Mutating a nanobody against a response regulatory domain-containing protein

The target was a response regulatory domain-containing protein: MLKIFLVDDSGLVRRRLSALISALAGVVIVGESEEADTALACIHMTRADLVIVDPHLAGGNGMEIVESLARATPPVLTMVLTNHSGPAFRAACRRAGAGYFFDKTCEYELARDTIERLANGSTDKYAAEPTPCEPA

The starting nanobody, numbered sequentially along its chain, was: QVQLVESGGGLVQAGGSLRLSCAASRSSVSVFLIGWYRQAPGKQRELVADILRSGSAKYADSVKGRFTIARDNAKNTAYLQMNSLKPEDTAVYYCNAWVSSSSIEELWGQGTQVTVSS

Here is the predicted structure of the unmutated complex.
């Protein structure tokens, strides 16, 4: 059972992700947060296996989640899911320790497929190169 | 509006040392990644070193063992100590930082000339 924690300051996004993830076998959502300040404690308390995070949080400290989880003992796997996905930001997230990075606007099926693989016991860190998004 | 304030650089003989510093202009922002790129004439800008808030540093192979990056999180400031400088280190050095305030932004400094004479 893959335990997933969601961090995103949009209630609509969290509801969509919950619906997407709840349709998958072998996964459970163990918590949600819209704020960086309390997310780390909740993530550790719930023993999440995967954290899905949009680092663009109103409090401004969303990248601290990615950094802290990469340094944890053992490291906690993160998936950055955001609509700010230029190559420079993608590289900065990898440098900070993100295991996966997906664009919310065009890569949500890849994110779902990755979650499904992880739930089935696949542990490929950085499993796929990002697919280029089409211009809107 | 956050800006990067750079200092250091200049002319030095081969084998000498220089120290660069780079500070975010506001203490209220969170700087999660900060470092330096350099660009020699006719070459592409390349990473020299960067450092995460945790203190985890990354270096280009060409500078490992000679350059040391450090940061003071309370001051949102990074320092690049450049030892055993070679003529090949001659370039414009650009501070680069990823900062978080109301949004996440990439910032670039104006650049600092480093010249290493043989």

All structures and changes in binding were predicted by computer, and none was measured.

Round 1 put serine in place of the binder's Asp50 and threonine in place of Ser101. Asp50 had packed against target Arg95, forming a salt bridge and a backbone hydrogen bond, while Ser101 had grazed target Gly59 and Gly60. The predicted grip was greatly loosened, and no reliable pose emerged. Removing Arg95's acidic partner was a plausible cause, though the mutations were not separated.

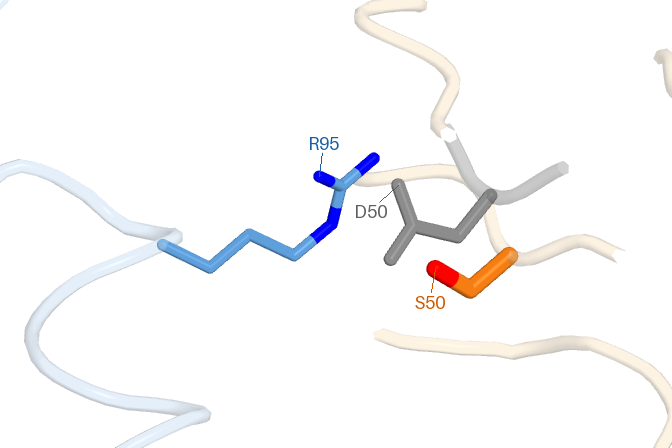
Serine in place of Asp50 beside target Arg95, with the old side chain gray, the new one orange and the target blue. Here and below, any dashes link polar atoms that lie close in one sampled model; the text counts only contacts that most of the models share.

Round 2 considered histidine in place of Asp50, the partner of target Arg95, and lysine in place of Glu106, which had brushed target Ala88. The pair worsened predicted binding sharply, leaving no trustworthy contacts. Arg95 had again lost its countercharge, which may have mattered.

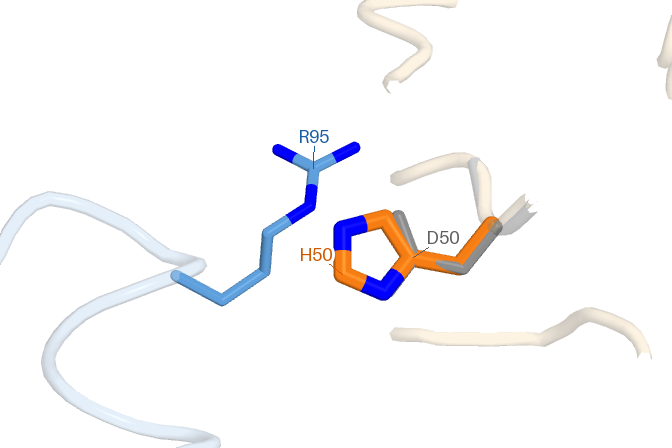
Histidine in place of Asp50 near target Arg95, overlaid on the earlier pose.

Round 3 tried aspartate in place of Ile51, which had grazed target Arg95, and glutamine in place of Ser100, which had hydrogen-bonded to the backbone of target Gly60. With both present, modelled binding was far weaker than for the incumbent, still the starting design. The pose was uncertain, and either a charge at a hydrophobic position or the longer side chain at 100 could have been responsible.

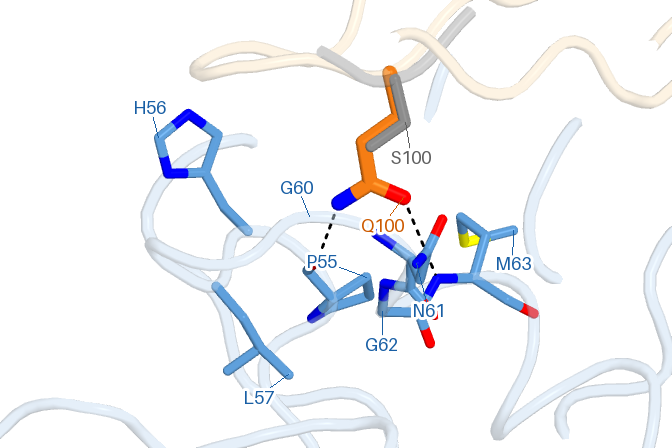
Glutamine in place of Ser100 near target Gly60, Asn61, Gly62 and Met63.

Round 4 introduced valine in place of Ile51, at the fringe of target Arg95, and asparagine in place of Ser54, which had rested against target Arg71. These mutations severely weakened computed binding. No dependable pose remained to explain why such modest changes cost so much.

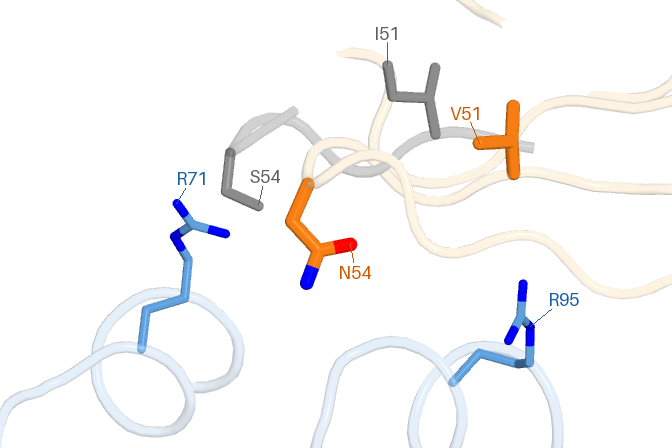
Asparagine in place of Ser54 and valine in place of Ile51, with target Arg71 and Arg95.

Round 5 altered the binder with threonine in place of Ser54 and leucine in place of Ser100, whose target partners had been Arg71 and Gly60 respectively. Its expected grip became much looser, with no settled pose. Both mutations added bulk, and leucine removed a hydrogen-bonding hydroxyl, so crowding or a lost bond seemed possible.

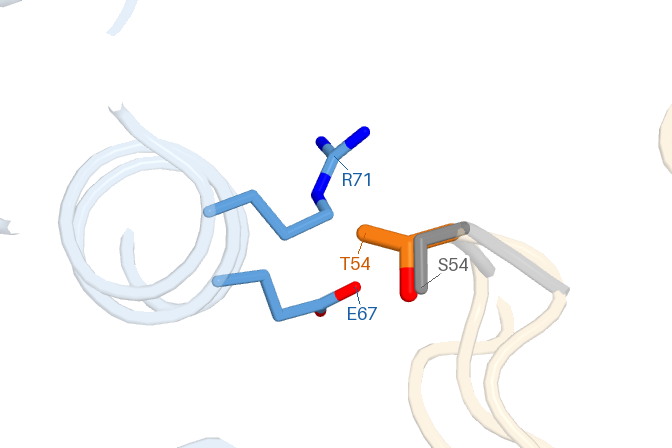
Threonine in place of Ser54 near target Glu67 and Arg71, overlaid on the earlier pose.

Round 6 considered serine in place of Asp50 and aspartate in place of Ser56. Both old residues had made backbone hydrogen bonds with target Arg95, and Asp50 had supplied the salt bridge. The pair improved predicted binding and was carried forward as the incumbent.

Asp56 formed salt bridges with both target Arg71 and Arg95, Ser50 hydrogen-bonded to Arg95, and both backbone bonds persisted. The binder's Arg53 stopped packing against target Glu64. Since Ser50 had fared badly in round 1, the likely benefit lay in relocating the negative charge to where it could reach two arginines.

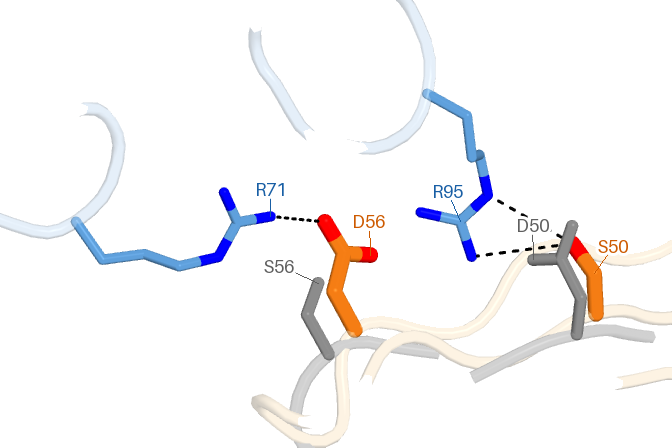
Serine in place of Asp50 and aspartate in place of Ser56, with target Arg71 and Arg95.

Round 7 tried tyrosine in place of Leu33, which had lain against target Ala92 and Arg95, and aspartate in place of Leu52, which had lain against target Arg95 and Ala96. With these present, computed binding fell far below the incumbent's, and the pose was unresolved. The alanines and the arginine's hydrocarbon stem probably suited leucine better than a bulky ring or a charge.

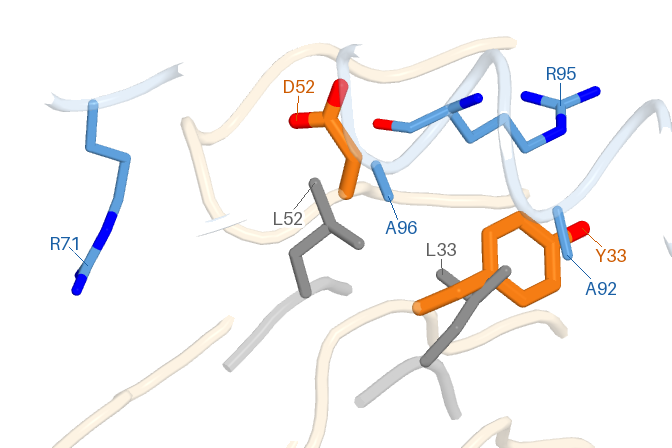
Aspartate in place of Leu52 and tyrosine in place of Leu33, with target Arg71, Ala92, Arg95 and Ala96.

Round 8 put alanine in place of Ser30, by then only skimming target Glu64, and valine in place of Ile104, which had nestled against target Pro55, His56 and Phe89. The mutations greatly weakened modelled binding and gave no reliable complex. Valine, a carbon smaller, may have underfilled that patch, although the lost hydroxyl at 30 could also have contributed.

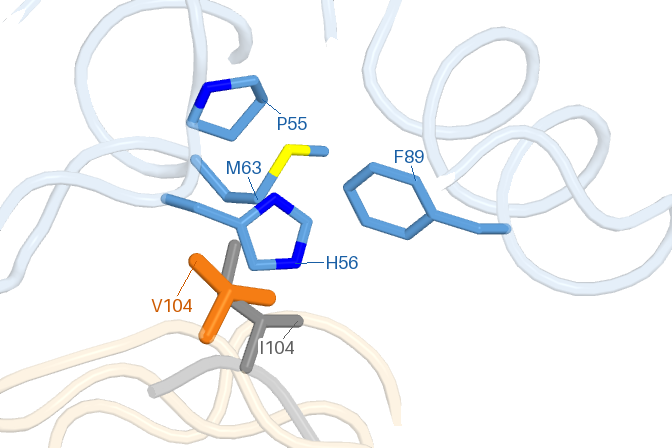
Valine in place of Ile104 among target Pro55, His56, Met63 and Phe89.

Round 9 altered the binder with isoleucine in place of Val31 and arginine in place of Glu105, where neither old residue had touched the target consistently. The predicted grip was tightened, and both mutations joined the incumbent. The new residues made no lasting target contact either, so contacts did not explain the gain.

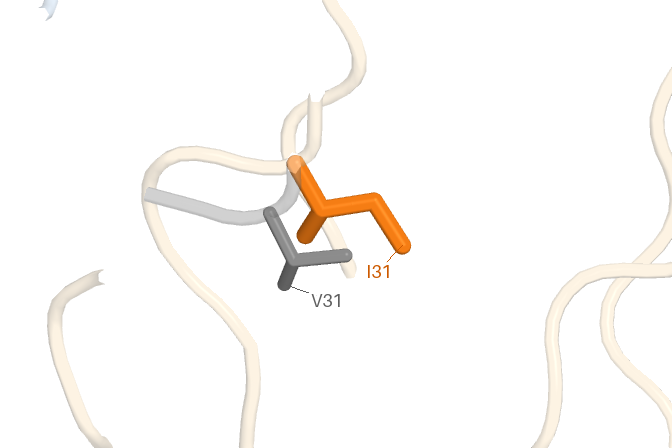
Isoleucine in place of Val31, with no target residue near enough to draw.

Round 10 considered serine in place of Phe32, whose ring had packed against target Met63 and Ala92. This lone mutation sharply worsened expected binding, leaving no credible pose. A small polar side chain presumably could not cover that hydrophobic surface.

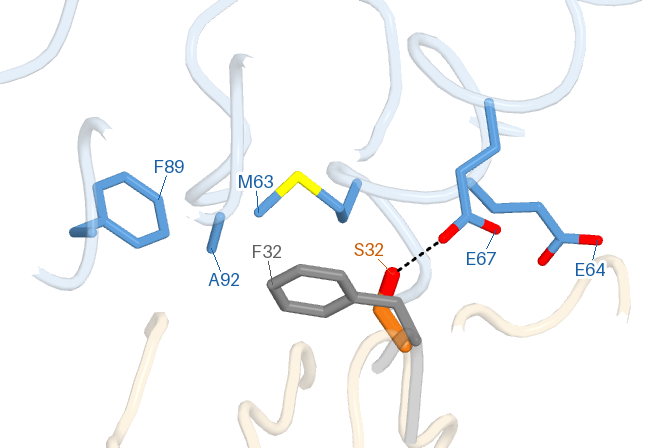
Serine in place of Phe32 near target Met63, Phe89 and Ala92.

Round 11 tried aspartate in place of Phe32 and leucine in place of Ile104. The former residue had covered target Met63 and Ala92, the latter target Pro55, His56 and Phe89. With both mutations, predicted binding was far weaker than the incumbent's, and no placement was convincing. Losing the ring could have sufficed, given round 10, so leucine's own effect stayed unknown.

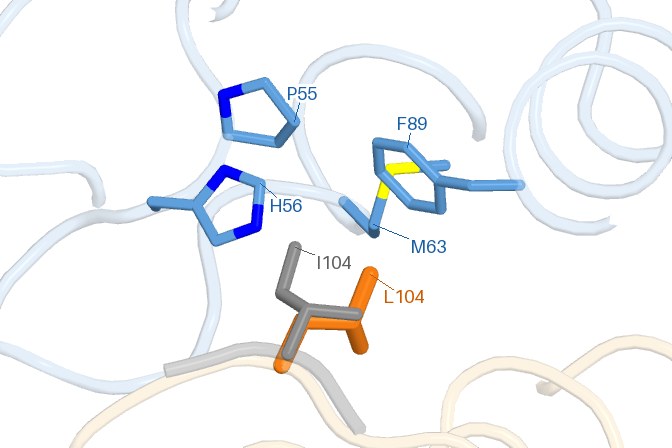
Leucine in place of Ile104 near target Pro55, His56, Met63 and Phe89, overlaid on the earlier pose.

Round 12 introduced lysine in place of Ile51, which had lightly touched target Arg95, and methionine in place of Ile104, the contact for target Pro55, His56 and Phe89. The pair greatly weakened computed binding, without a dependable pose. A positive charge near arginine, or a flexible chain replacing a branched one, may have been unfavorable.

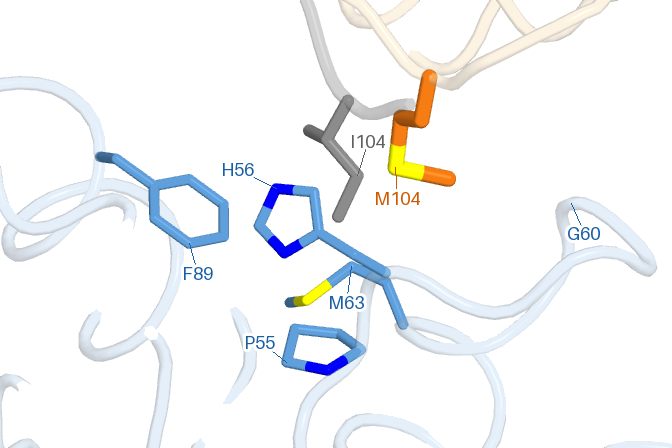
Methionine in place of Ile104 near target Pro55, His56 and Phe89, overlaid on the earlier pose.

Round 13 put threonine in place of Val29, which had lacked a persistent target contact, and aspartate in place of Ser50, which had hydrogen-bonded to target Arg95. The modelled grip was loosened severely. Thr29 gained no regular contact, while Asp50 recovered its salt bridge to Arg95 but lacked serine's hydrogen bonds. With Asp56 now present, two neighboring acids may have repelled each other or competed for that arginine, though Thr29 could not be cleared.

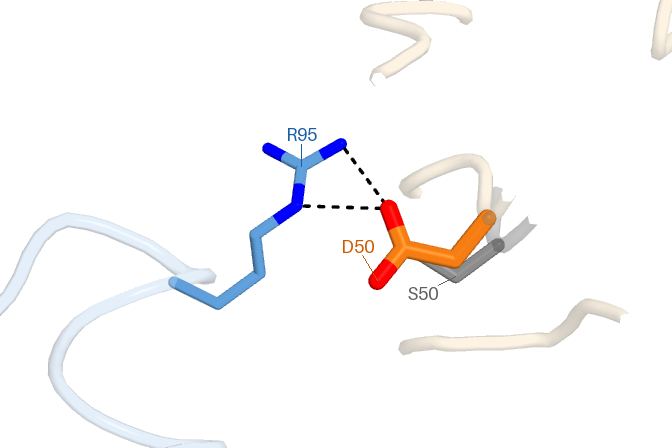
Aspartate in place of Ser50 beside target Arg95.

Round 14 considered leucine in place of Phe32, the ring against target Met63 and Ala92. It made predicted binding much worse, and the pose was indeterminate. Together with round 10, this suggested that the position needed phenylalanine's size or flat shape as well as its hydrophobicity.

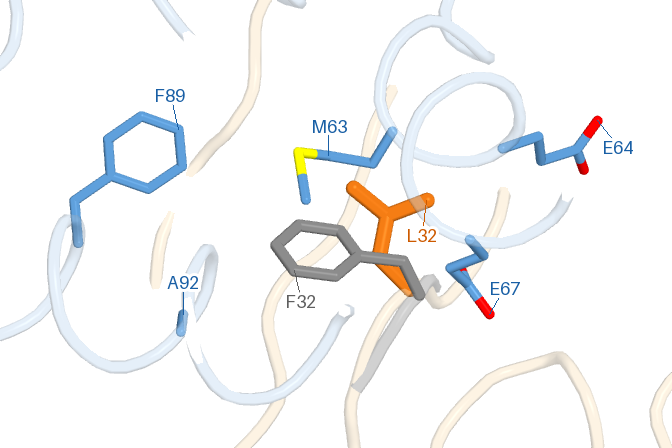
Leucine in place of Phe32 near target Met63, Phe89 and Ala92, overlaid on the earlier pose.

Round 15 tried threonine in place of Ser30, by then without a stable target contact, and serine in place of Ala57, which had brushed target Arg95. With these present, expected binding was far weaker than for the incumbent. No reliable pose emerged, and the sparse earlier contacts offered no explanation.

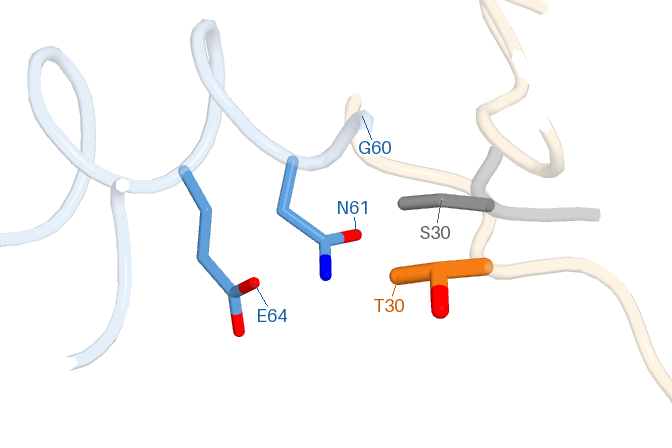
Threonine in place of Ser30 near target Gly60, Asn61 and Glu64.

Round 16 put asparagine in place of Ser100, which in the incumbent had only skimmed target Gly60, Asn61 and Gly62. The mutation strengthened predicted binding and was kept. Asn100 packed against target Asn61 and Met63, made a backbone-to-backbone hydrogen bond with Asn61, and hydrogen-bonded to the backbones of target Gly62 and Met63. Elsewhere, target Glu67 gained packing from the binder's Leu52 and hydrogen bonds from Ser54.

Asparagine's amide probably had suitable reach for this loop's backbone. The longer glutamine and nonpolar leucine had fared badly here, though each came with another mutation.

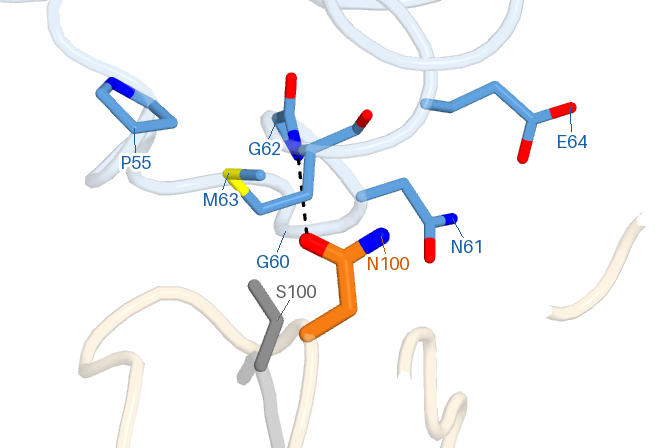
Asparagine in place of Ser100 beside target Gly60, Asn61, Gly62 and Met63.

The best design overall carried Ile31, Ser50, Asp56, Asn100 and Arg105, had a confidently modelled interface, and was predicted to bind far better than the start: QVQLVESGGGLVQAGGSLRLSCAASRSSVSIFLIGWYRQAPGKQRELVASILRSGDAKYADSVKGRFTIARDNAKNTAYLQMNSLKPEDTAVYYCNAWVNSSSIRELWGQGTQVTVSS

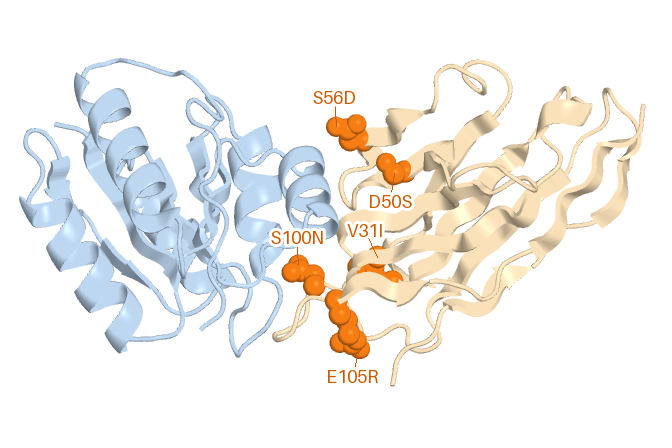
The final complex, with the target pale blue, the binder pale orange and side chains that differ from the start as orange spheres.

The predictions favored a binder that met target Arg71 and Arg95 with an aspartate at 56, supported by small hydrogen-bonding serines at 50 and 54. They also favored asparagine at 100, bonding to the target backbone from Asn61 to Met63. Hydrophobic packing came from phenylalanine at 32, leucines at 33 and 52, isoleucine at 104, and the never-mutated Trp98 against target Ala88, Phe89 and Ala92. The binder's Ile31 and Arg105 were favored as a pair, for unexplained reasons.

The clearest thing to avoid was a smaller, nonaromatic residue at 32. On the less certain evidence of paired mutations, the predictions also disfavored acids at both 50 and 56 or at neither, a charge at 51 or 52, and replacing Ile104.